# Mutating a nanobody against a nuclear transport factor 2 family protein

The target is a nuclear transport factor 2 family protein from Verrucomicrobiota.

Target sequence: MDTNNTISLPAVVASFLGAANRFDAVAAAACFTSDATFRDNGREFIGTAAIERLMTESNEVRPHITVTSAKVDGTTAGIVGTVVGNFPESPVELDFEFQLQDGKISQLTVS

Starting nanobody binder, numbered sequentially along the chain: QVQLVESGGGLVQPGRSLRLSCAASGYTVSTGYMAWYRQAPGKQRELVASISRKGSTKYADSVKGRFTISRDNGKNTVYLQMNSLKPEDTAVYYCNVDYETYWGQGTQVTVSS

Structure prediction before any mutation:
Amino acid sequence: MDTNNTISLPAVVASFLGAANRFDAVAAAACFTSDATFRDNGREFIGTAAIERLMTESNEVRPHITVTSAKVDGTTAGIVGTVVGNFPESPVELDFEFQLQDGKISQLTVS
Amino acid sequence: QVQLVESGGGLVQPGRSLRLSCAASGYTVSTGYMAWYRQAPGKQRELVASISRKGSTKYADSVKGRFTISRDNGKNTVYLQMNSLKPEDTAVYYCNVDYETYWGQGTQVTVSS
Repeated sequence: MDTNNTISLPAVVASFLGAANRFDAVAAAACFTSDATFRDNGREFIGTAAIERLMTESNEVRPHITVTSAKVDGTTAGIVGTVVGNFPESPVELDFEFQLQDGKISQLTVS
Repeated sequence: QVQLVESGGGLVQPGRSLRLSCAASGYTVSTGYMAWYRQAPGKQRELVASISRKGSTKYADSVKGRFTISRDNGKNTVYLQMNSLKPEDTAVYYCNVDYETYWGQGTQVTVSS
């Protein structure tokens, strides 16, 4: 199995990453269930409205996520990504841990 | 909401040490970016030390080797250990999280003979 140059992601995870990299907060938030939780940078956001506001805020620093590895196991997806943007920690390698429900993201933790 | 409470400031003689604490609520210290800033009278606020989400630290050149930022995840608290204090370290010290978004009220450090 070729794992180093081909990364297979659940469709909704790929859609989220693409939307995030286009700075499309509406499309990114639409990838989540209505009661989803998103944990990032010491904070927690619940529901698509809060997640859309987070993504809108985040776009001010123009972050770009490059996936370097992925592990998909049932309804979970673990992604390692390098994030570059206009923030003090850039460039930074972060772990994205997705829980999926009915083709949408029910939990995302970035650490 | 996010609340930050600084403590540990005071008046000390040059060469002595102080440890500042920043207790956080509504923000998880173990997974978030945190920083200490200071502001001397008539000066702009300046970054003193930061700790990234992954635990990497940065320091202003004026404090390297003397100050150490650390965190205690069990107490949800960030520390600034300040050794070999100098009069030029006199300032109000502020805890900051979320990239200059949330600030504490500050704690005064005065280094004087």

All structures and outcomes here come from computed predictions of the interface, not from binding measurements.

## Step 1: G32T

What happens when binder Gly32, in CDR1, becomes threonine?

Prediction: Predicted affinity is much lower, and the parent stays. Gly32 only grazes target Asn41 and Gly42, and with threonine the binder has no reliable placement. A branched side chain may crowd this spot or distort a loop shape that glycine allows.

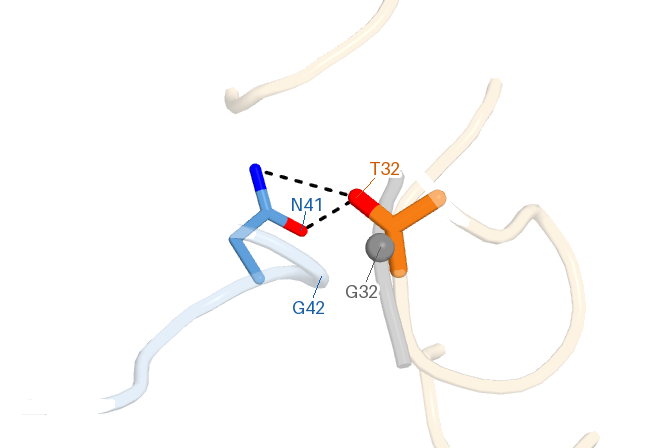
G32T beside target Asn41 and Gly42, with the old residue in gray, the new one in orange and the target's residues in blue. In every panel, a dashed line is a polar contact in that particular model; the discussion ignores those that don't recur across predictions.

## Step 2: Y27I

Can isoleucine stand in for Tyr27 in the binder's CDR1?

Prediction: The mutation gives far lower predicted affinity and is dropped. Tyr27 lies against target Asn41, Gly42 and Arg43, hydrogen bonding to both the backbone and side chain of Asn41. Isoleucine has neither a flat ring nor a hydroxyl, which may be why no convincing complex emerges.

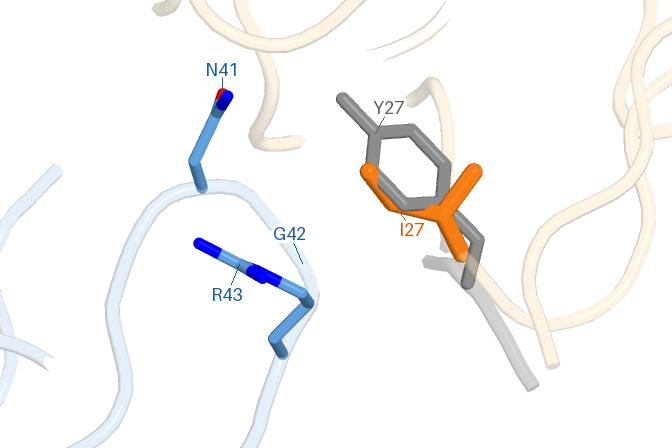
Y27I with target Asn41, Gly42 and Arg43.

## Step 3: G26N

What does asparagine do in place of binder Gly26, in CDR1?

Prediction: Predicted affinity is about the same, so the parent is kept. Glycine brushes target Gly42, and asparagine just as lightly brushes target Arg43. Binder Tyr27 and Lys54 lose their hydrogen bonds to the target backbone, and binder Ser52 loses its packing against target Glu89, at no evident cost.

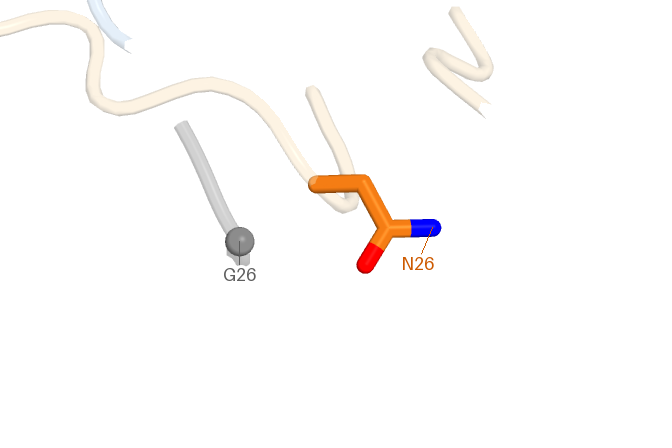
G26N, with no target residue near enough to be drawn.

## Step 4: K58E

How does the binder respond to a charge reversal at Lys58, in CDR2?

Prediction: Predicted affinity is lower, and lysine stays. Lys58 hydrogen bonds to the backbone of target Pro88, whereas the variant's placement is uncertain. Glutamate cannot donate that bond and may also be repelled by target Glu89.

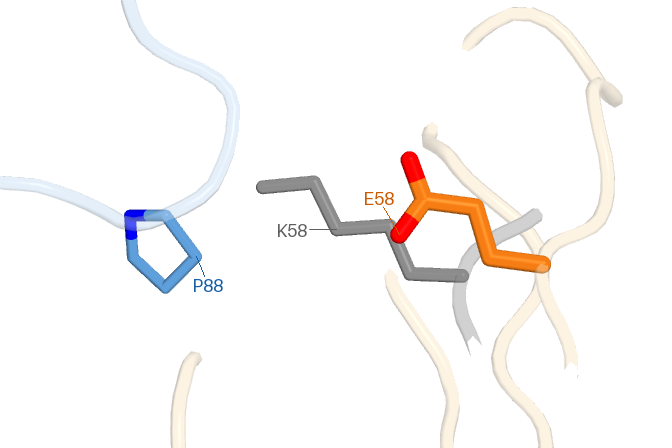
K58E with target Pro88.

## Step 5: Y33R

What if arginine replaces binder Tyr33, in CDR1?

Prediction: Much lower predicted affinity rules this mutation out. Tyr33 rests on target Pro88 and Glu89 while its backbone hydrogen bonds to target Asn41. Although arginine could in principle pair with the glutamate, no dependable binding mode appears, suggesting that a ring against the proline matters more.

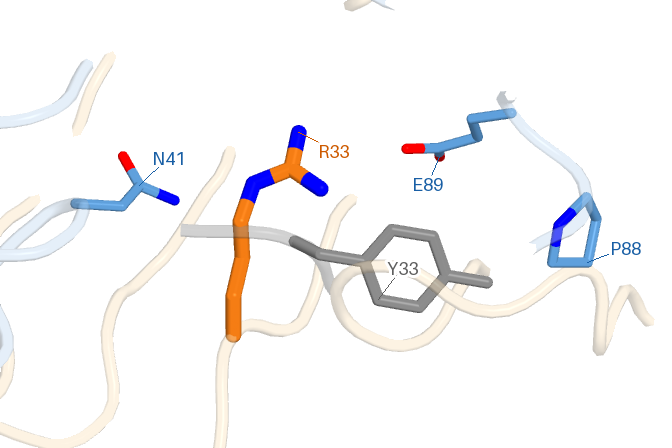
Y33R with target Asn41, Pro88 and Glu89.

## Step 6: D98W

What follows when binder Asp98, in CDR3, becomes tryptophan?

Prediction: Predicted affinity is higher, and this variant becomes the parent. Asp98 forms a hydrogen bond with target Asn41 and a salt bridge with target Arg43, but it also sits near the like charge of target Glu57. Tryptophan instead packs against target Asn41, Arg43, Phe45 and Leu54. Covering nonpolar surface and removing the repulsion probably outweigh the lost polar bonds.

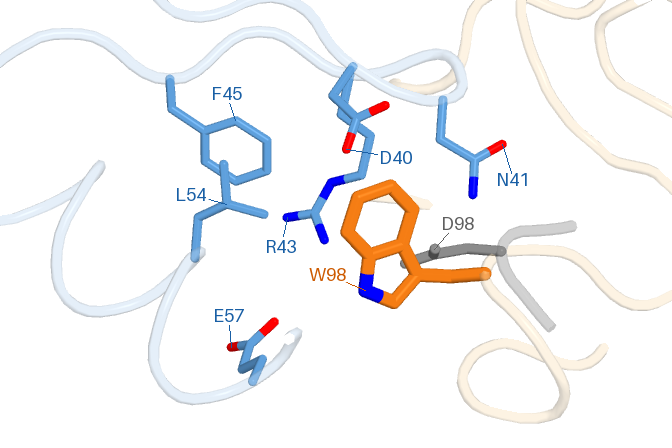
D98W with target Asp40, Asn41, Arg43, Phe45, Leu54 and Glu57.

## Step 7: Y27E

How does glutamate fare in place of binder Tyr27?

Prediction: Predicted affinity falls far below the parent's, so tyrosine remains. The variant cannot be placed with confidence. Glutamate can accept hydrogen bonds and might attract target Arg43, but this apparently cannot replace tyrosine's packing and its bonds to target Asn41.

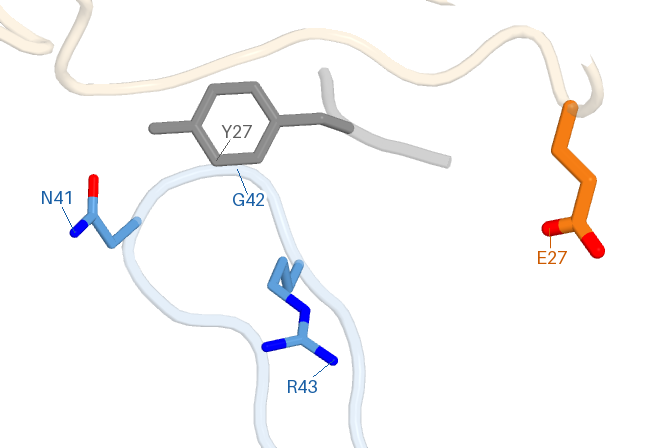
Y27E laid onto the parent's pose, with target Asn41, Gly42 and Arg43.

## Step 8: R53Q

Can glutamine take over from binder Arg53, in CDR2?

Prediction: The variant has much lower predicted affinity and is discarded. Arg53 forms salt bridges with target Asp40 and Glu89, packs against target Asn41 and Leu94, and bonds to Glu89 through its own backbone. Shorter, neutral glutamine yields no trustworthy complex, so this acidic site seems to need arginine's charge, reach or both.

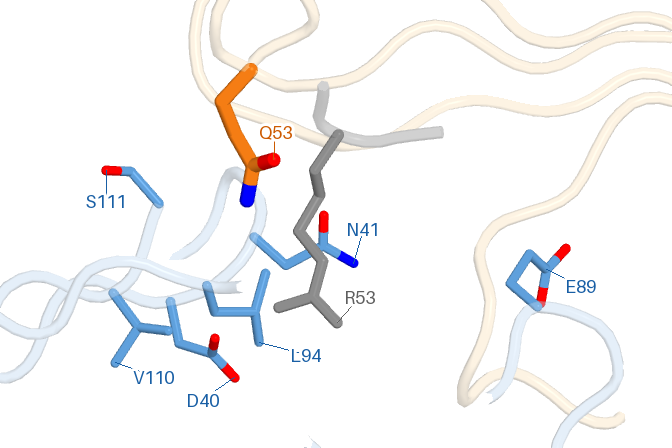
R53Q among target residues including Asp40, Asn41, Glu89 and Leu94.

## Step 9: S52G

What comes of trimming binder Ser52, in CDR2, to glycine?

Prediction: Predicted affinity is essentially unchanged, and serine is retained. Its packing against target Glu89 fades to a faint touch, while binder Arg53 gains packing there, perhaps in compensation. Binder Trp98 trades target Asn41 and Arg43 for Val61 and Phe87, and binder Tyr27 loses its bond to the Asn41 backbone.

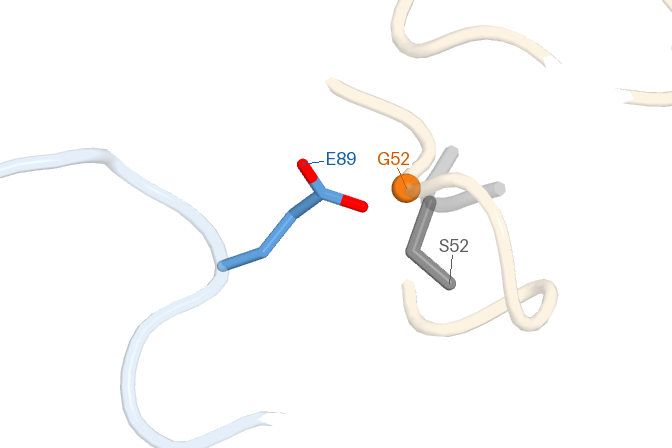
S52G with target Glu89.

## Step 10: G26W

What happens with tryptophan in place of binder Gly26?

Prediction: Predicted affinity stays level, and the parent is unchanged. Glycine skims target Gly42 and Arg43, tryptophan skims only Gly42, and binder Trp98 loses its packing against target Asn41. As with asparagine, position 26 seems too peripheral for a side chain to add much.

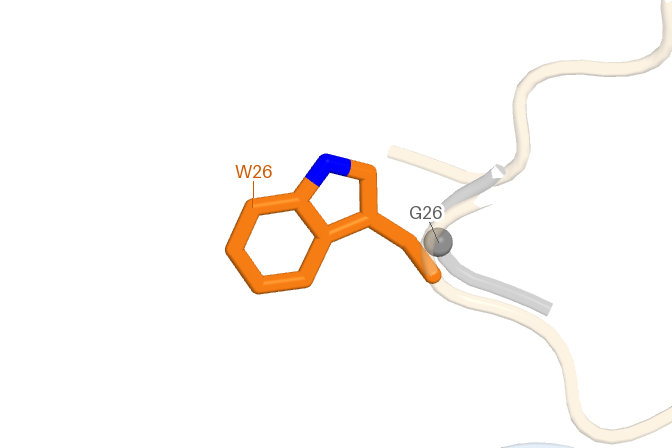
G26W, with no target residue within drawing distance.

## Step 11: Y99F

What is the effect of removing the hydroxyl from binder Tyr99, in CDR3?

Prediction: The result is higher predicted affinity, and the parent now carries D98W+Y99F. Tyr99 lies against target Phe87, Pro88 and Glu89 and hydrogen bonds to Glu89, whereas Phe99 lies against target Arg43. Meanwhile, binder Trp98 leaves target Asn41, Arg43 and Phe45 for Val61, Phe87 and Pro88. The two rings roughly exchange partners, and the gain may come from tryptophan settling into a more hydrophobic site.

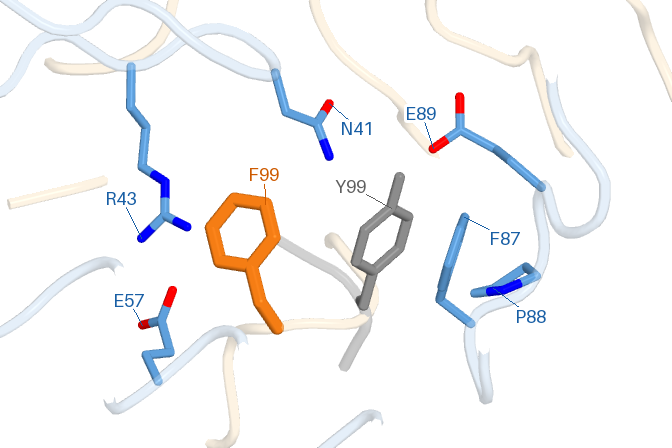
Y99F with target Asn41, Arg43, Glu57, Phe87, Pro88 and Glu89.

## Step 12: F99S

What if binder Phe99 becomes serine?

Prediction: Predicted affinity is far lower, so phenylalanine stays. Its ring covers target Arg43, while serine makes no lasting contact with the target. Since tyrosine also reaches the target from here, a large ring is probably what keeps this position engaged.

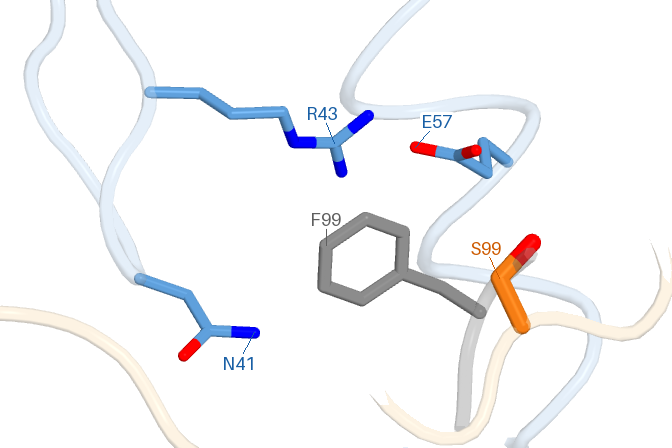
F99S with target Asn41, Arg43 and Glu57.

## Step 13: W98Y

Can tyrosine substitute for binder Trp98?

Prediction: The two give similar predicted affinity, and the parent keeps tryptophan. Tyrosine still packs against target Phe87 and Pro88, losing target Val61 but adding a hydrogen bond to target Asn41, which may balance the loss. Binder Lys54 also loses its bond to the backbone of target Ser111.

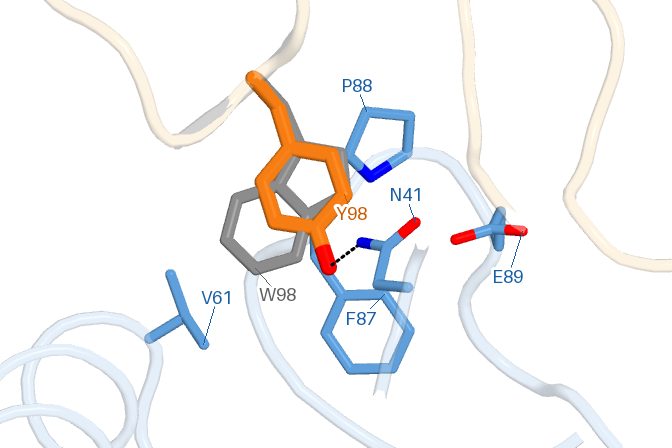
W98Y with target Asn41, Val61, Phe87, Pro88 and Glu89.

## Step 14: K54Y

How does tyrosine fare in place of binder Lys54, in CDR2?

Prediction: Predicted affinity is sharply lower, and the mutation is left behind. Lys54 makes a salt bridge with target Asp95 and a hydrogen bond to the backbone of target Ser111. The variant finds no well-defined position. Because the hydrogen bond disappears harmlessly in steps 3 and 13, the lost charge or added bulk is the likelier cause.

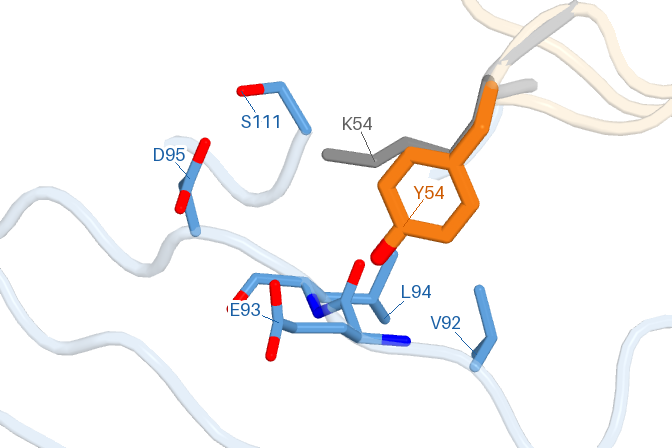
K54Y laid onto the parent's pose, with target Val92, Glu93, Leu94, Asp95 and Ser111.

## Step 15: Y33Q

What does glutamine do in place of binder Tyr33?

Prediction: It makes predicted affinity much lower, and the parent stands. Glutamine could in principle keep the backbone bond to target Asn41, yet its complex is too uncertain to interpret. Like arginine, it lacks the ring that covers target Pro88 and Glu89, which again points to aromatic packing.

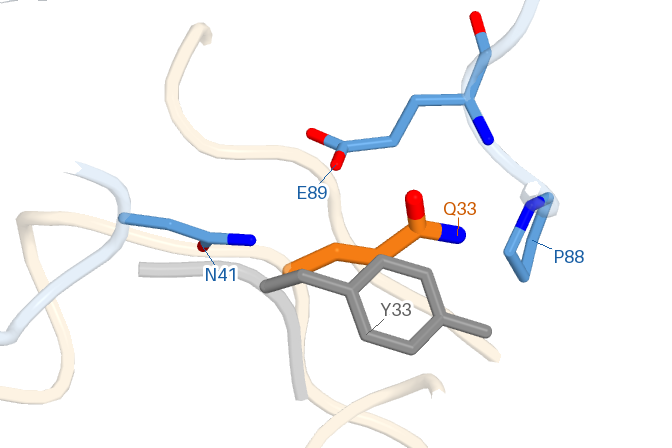
Y33Q laid onto the parent's pose, with target Asn41, Pro88 and Glu89.

## Step 16: W98F

Can phenylalanine substitute for binder Trp98?

Prediction: Predicted affinity is far lower, and tryptophan is kept. Both rings touch target Val61, Phe87 and Pro88, so the contacts do not explain the drop. Possibly phenylalanine suffers from having neither tryptophan's broad surface nor tyrosine's compensating hydrogen bond.

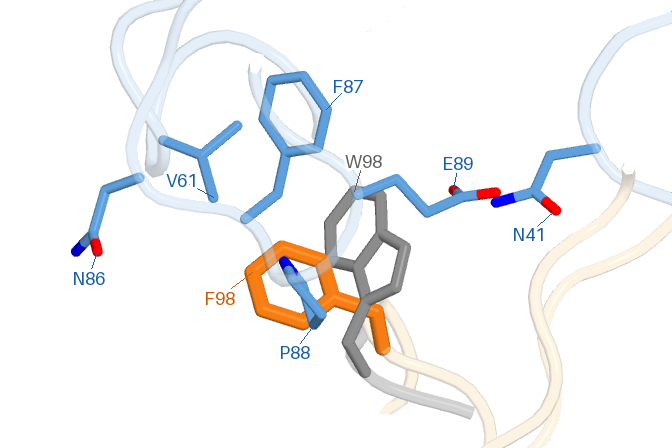
W98F among target residues including Val61, Phe87 and Pro88.

## Step 17: T28S

What changes when binder Thr28, in CDR1, becomes serine?

Prediction: Predicted affinity holds about steady, and threonine stays. Either residue packs against target Gly42 and forms a backbone-to-backbone hydrogen bond with it, so the methyl group appears dispensable. Binder Tyr27 loses its bond to the side chain of target Asn41 without a clear penalty.

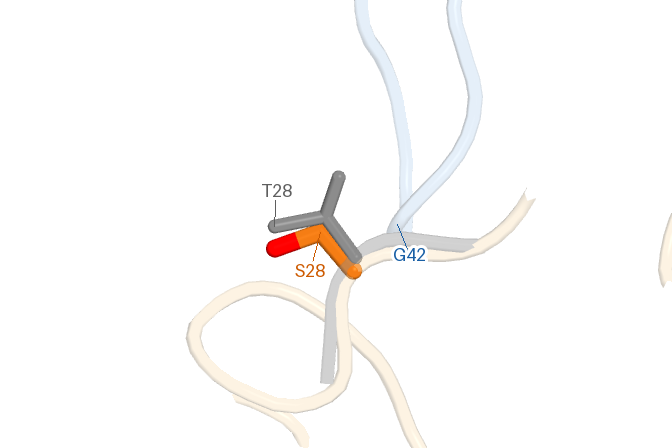
T28S with target Gly42.

## Step 18: Y27H

How does histidine compare with binder Tyr27?

Prediction: Histidine gives much lower predicted affinity and is not adopted. No credible bound arrangement is found. Although aromatic and polar, histidine may be too short to reproduce tyrosine's packing along target Asn41 to Arg43 together with its hydrogen bonding to Asn41.

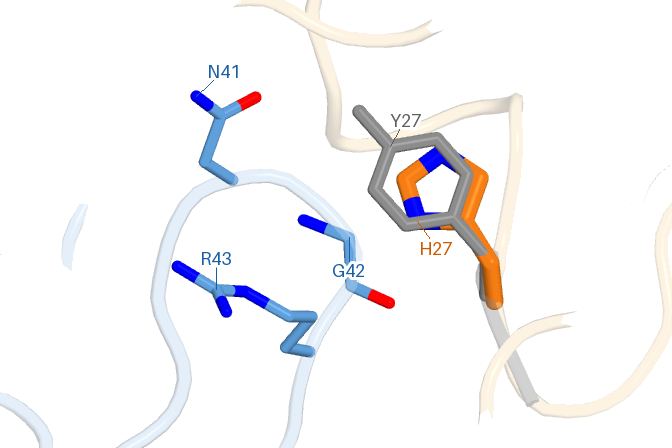
Y27H laid onto the parent's pose, with target Asn41, Gly42 and Arg43.

## Step 19: S52V

What if valine replaces binder Ser52?

Prediction: Predicted affinity is far lower, leaving the parent in place. Both residues pack against target Glu89, but with valine, binder Lys58 loses its hydrogen bond to the backbone of target Pro88. That may explain only part of the drop. Since glycine is tolerated, valine's branched, nonpolar bulk may fit poorly here.

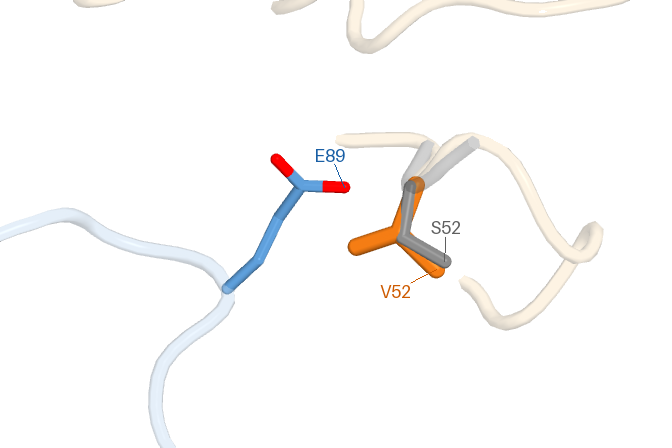
S52V with target Glu89.

## What does this target want from a binder?

The best design is D98W+Y99F, with far higher predicted affinity than the start and an interface modelled with moderate confidence.

Final sequence: QVQLVESGGGLVQPGRSLRLSCAASGYTVSTGYMAWYRQAPGKQRELVASISRKGSTKYADSVKGRFTISRDNGKNTVYLQMNSLKPEDTAVYYCNVWFETYWGQGTQVTVSS

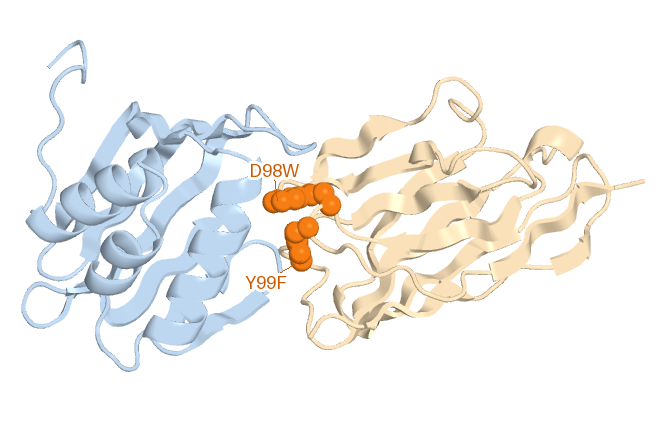
The whole final complex, with the target in pale blue, the binder in pale orange and the side chains changed by D98W+Y99F as orange spheres.

The predictions favor a binder that holds two target loops, Asn41 to Gly42 and Phe87 to Glu89. In CDR1, that means Tyr27 against the first and Tyr33 against the second, with backbone hydrogen bonds from binder Thr28 and Thr31 to target Gly42. In CDR2, they favor positive side chains: Arg53 for target Asp40 and Glu89, Lys54 for target Asp95, and Lys58 for the backbone of target Pro88.

In CDR3, they favor particular rings. Tryptophan at 98 meets target Val61, Phe87 and Pro88, with tyrosine a comparable alternative, and phenylalanine at 99 covers target Arg43. Binder positions 26 and 28 accept the mutations tried but gain nothing from them.

The predictions argue against replacing binder Tyr27 or Tyr33, removing those CDR2 charges, or putting branched side chains at the small positions 32 and 52. They also disfavor aspartate or phenylalanine at 98 and serine at 99.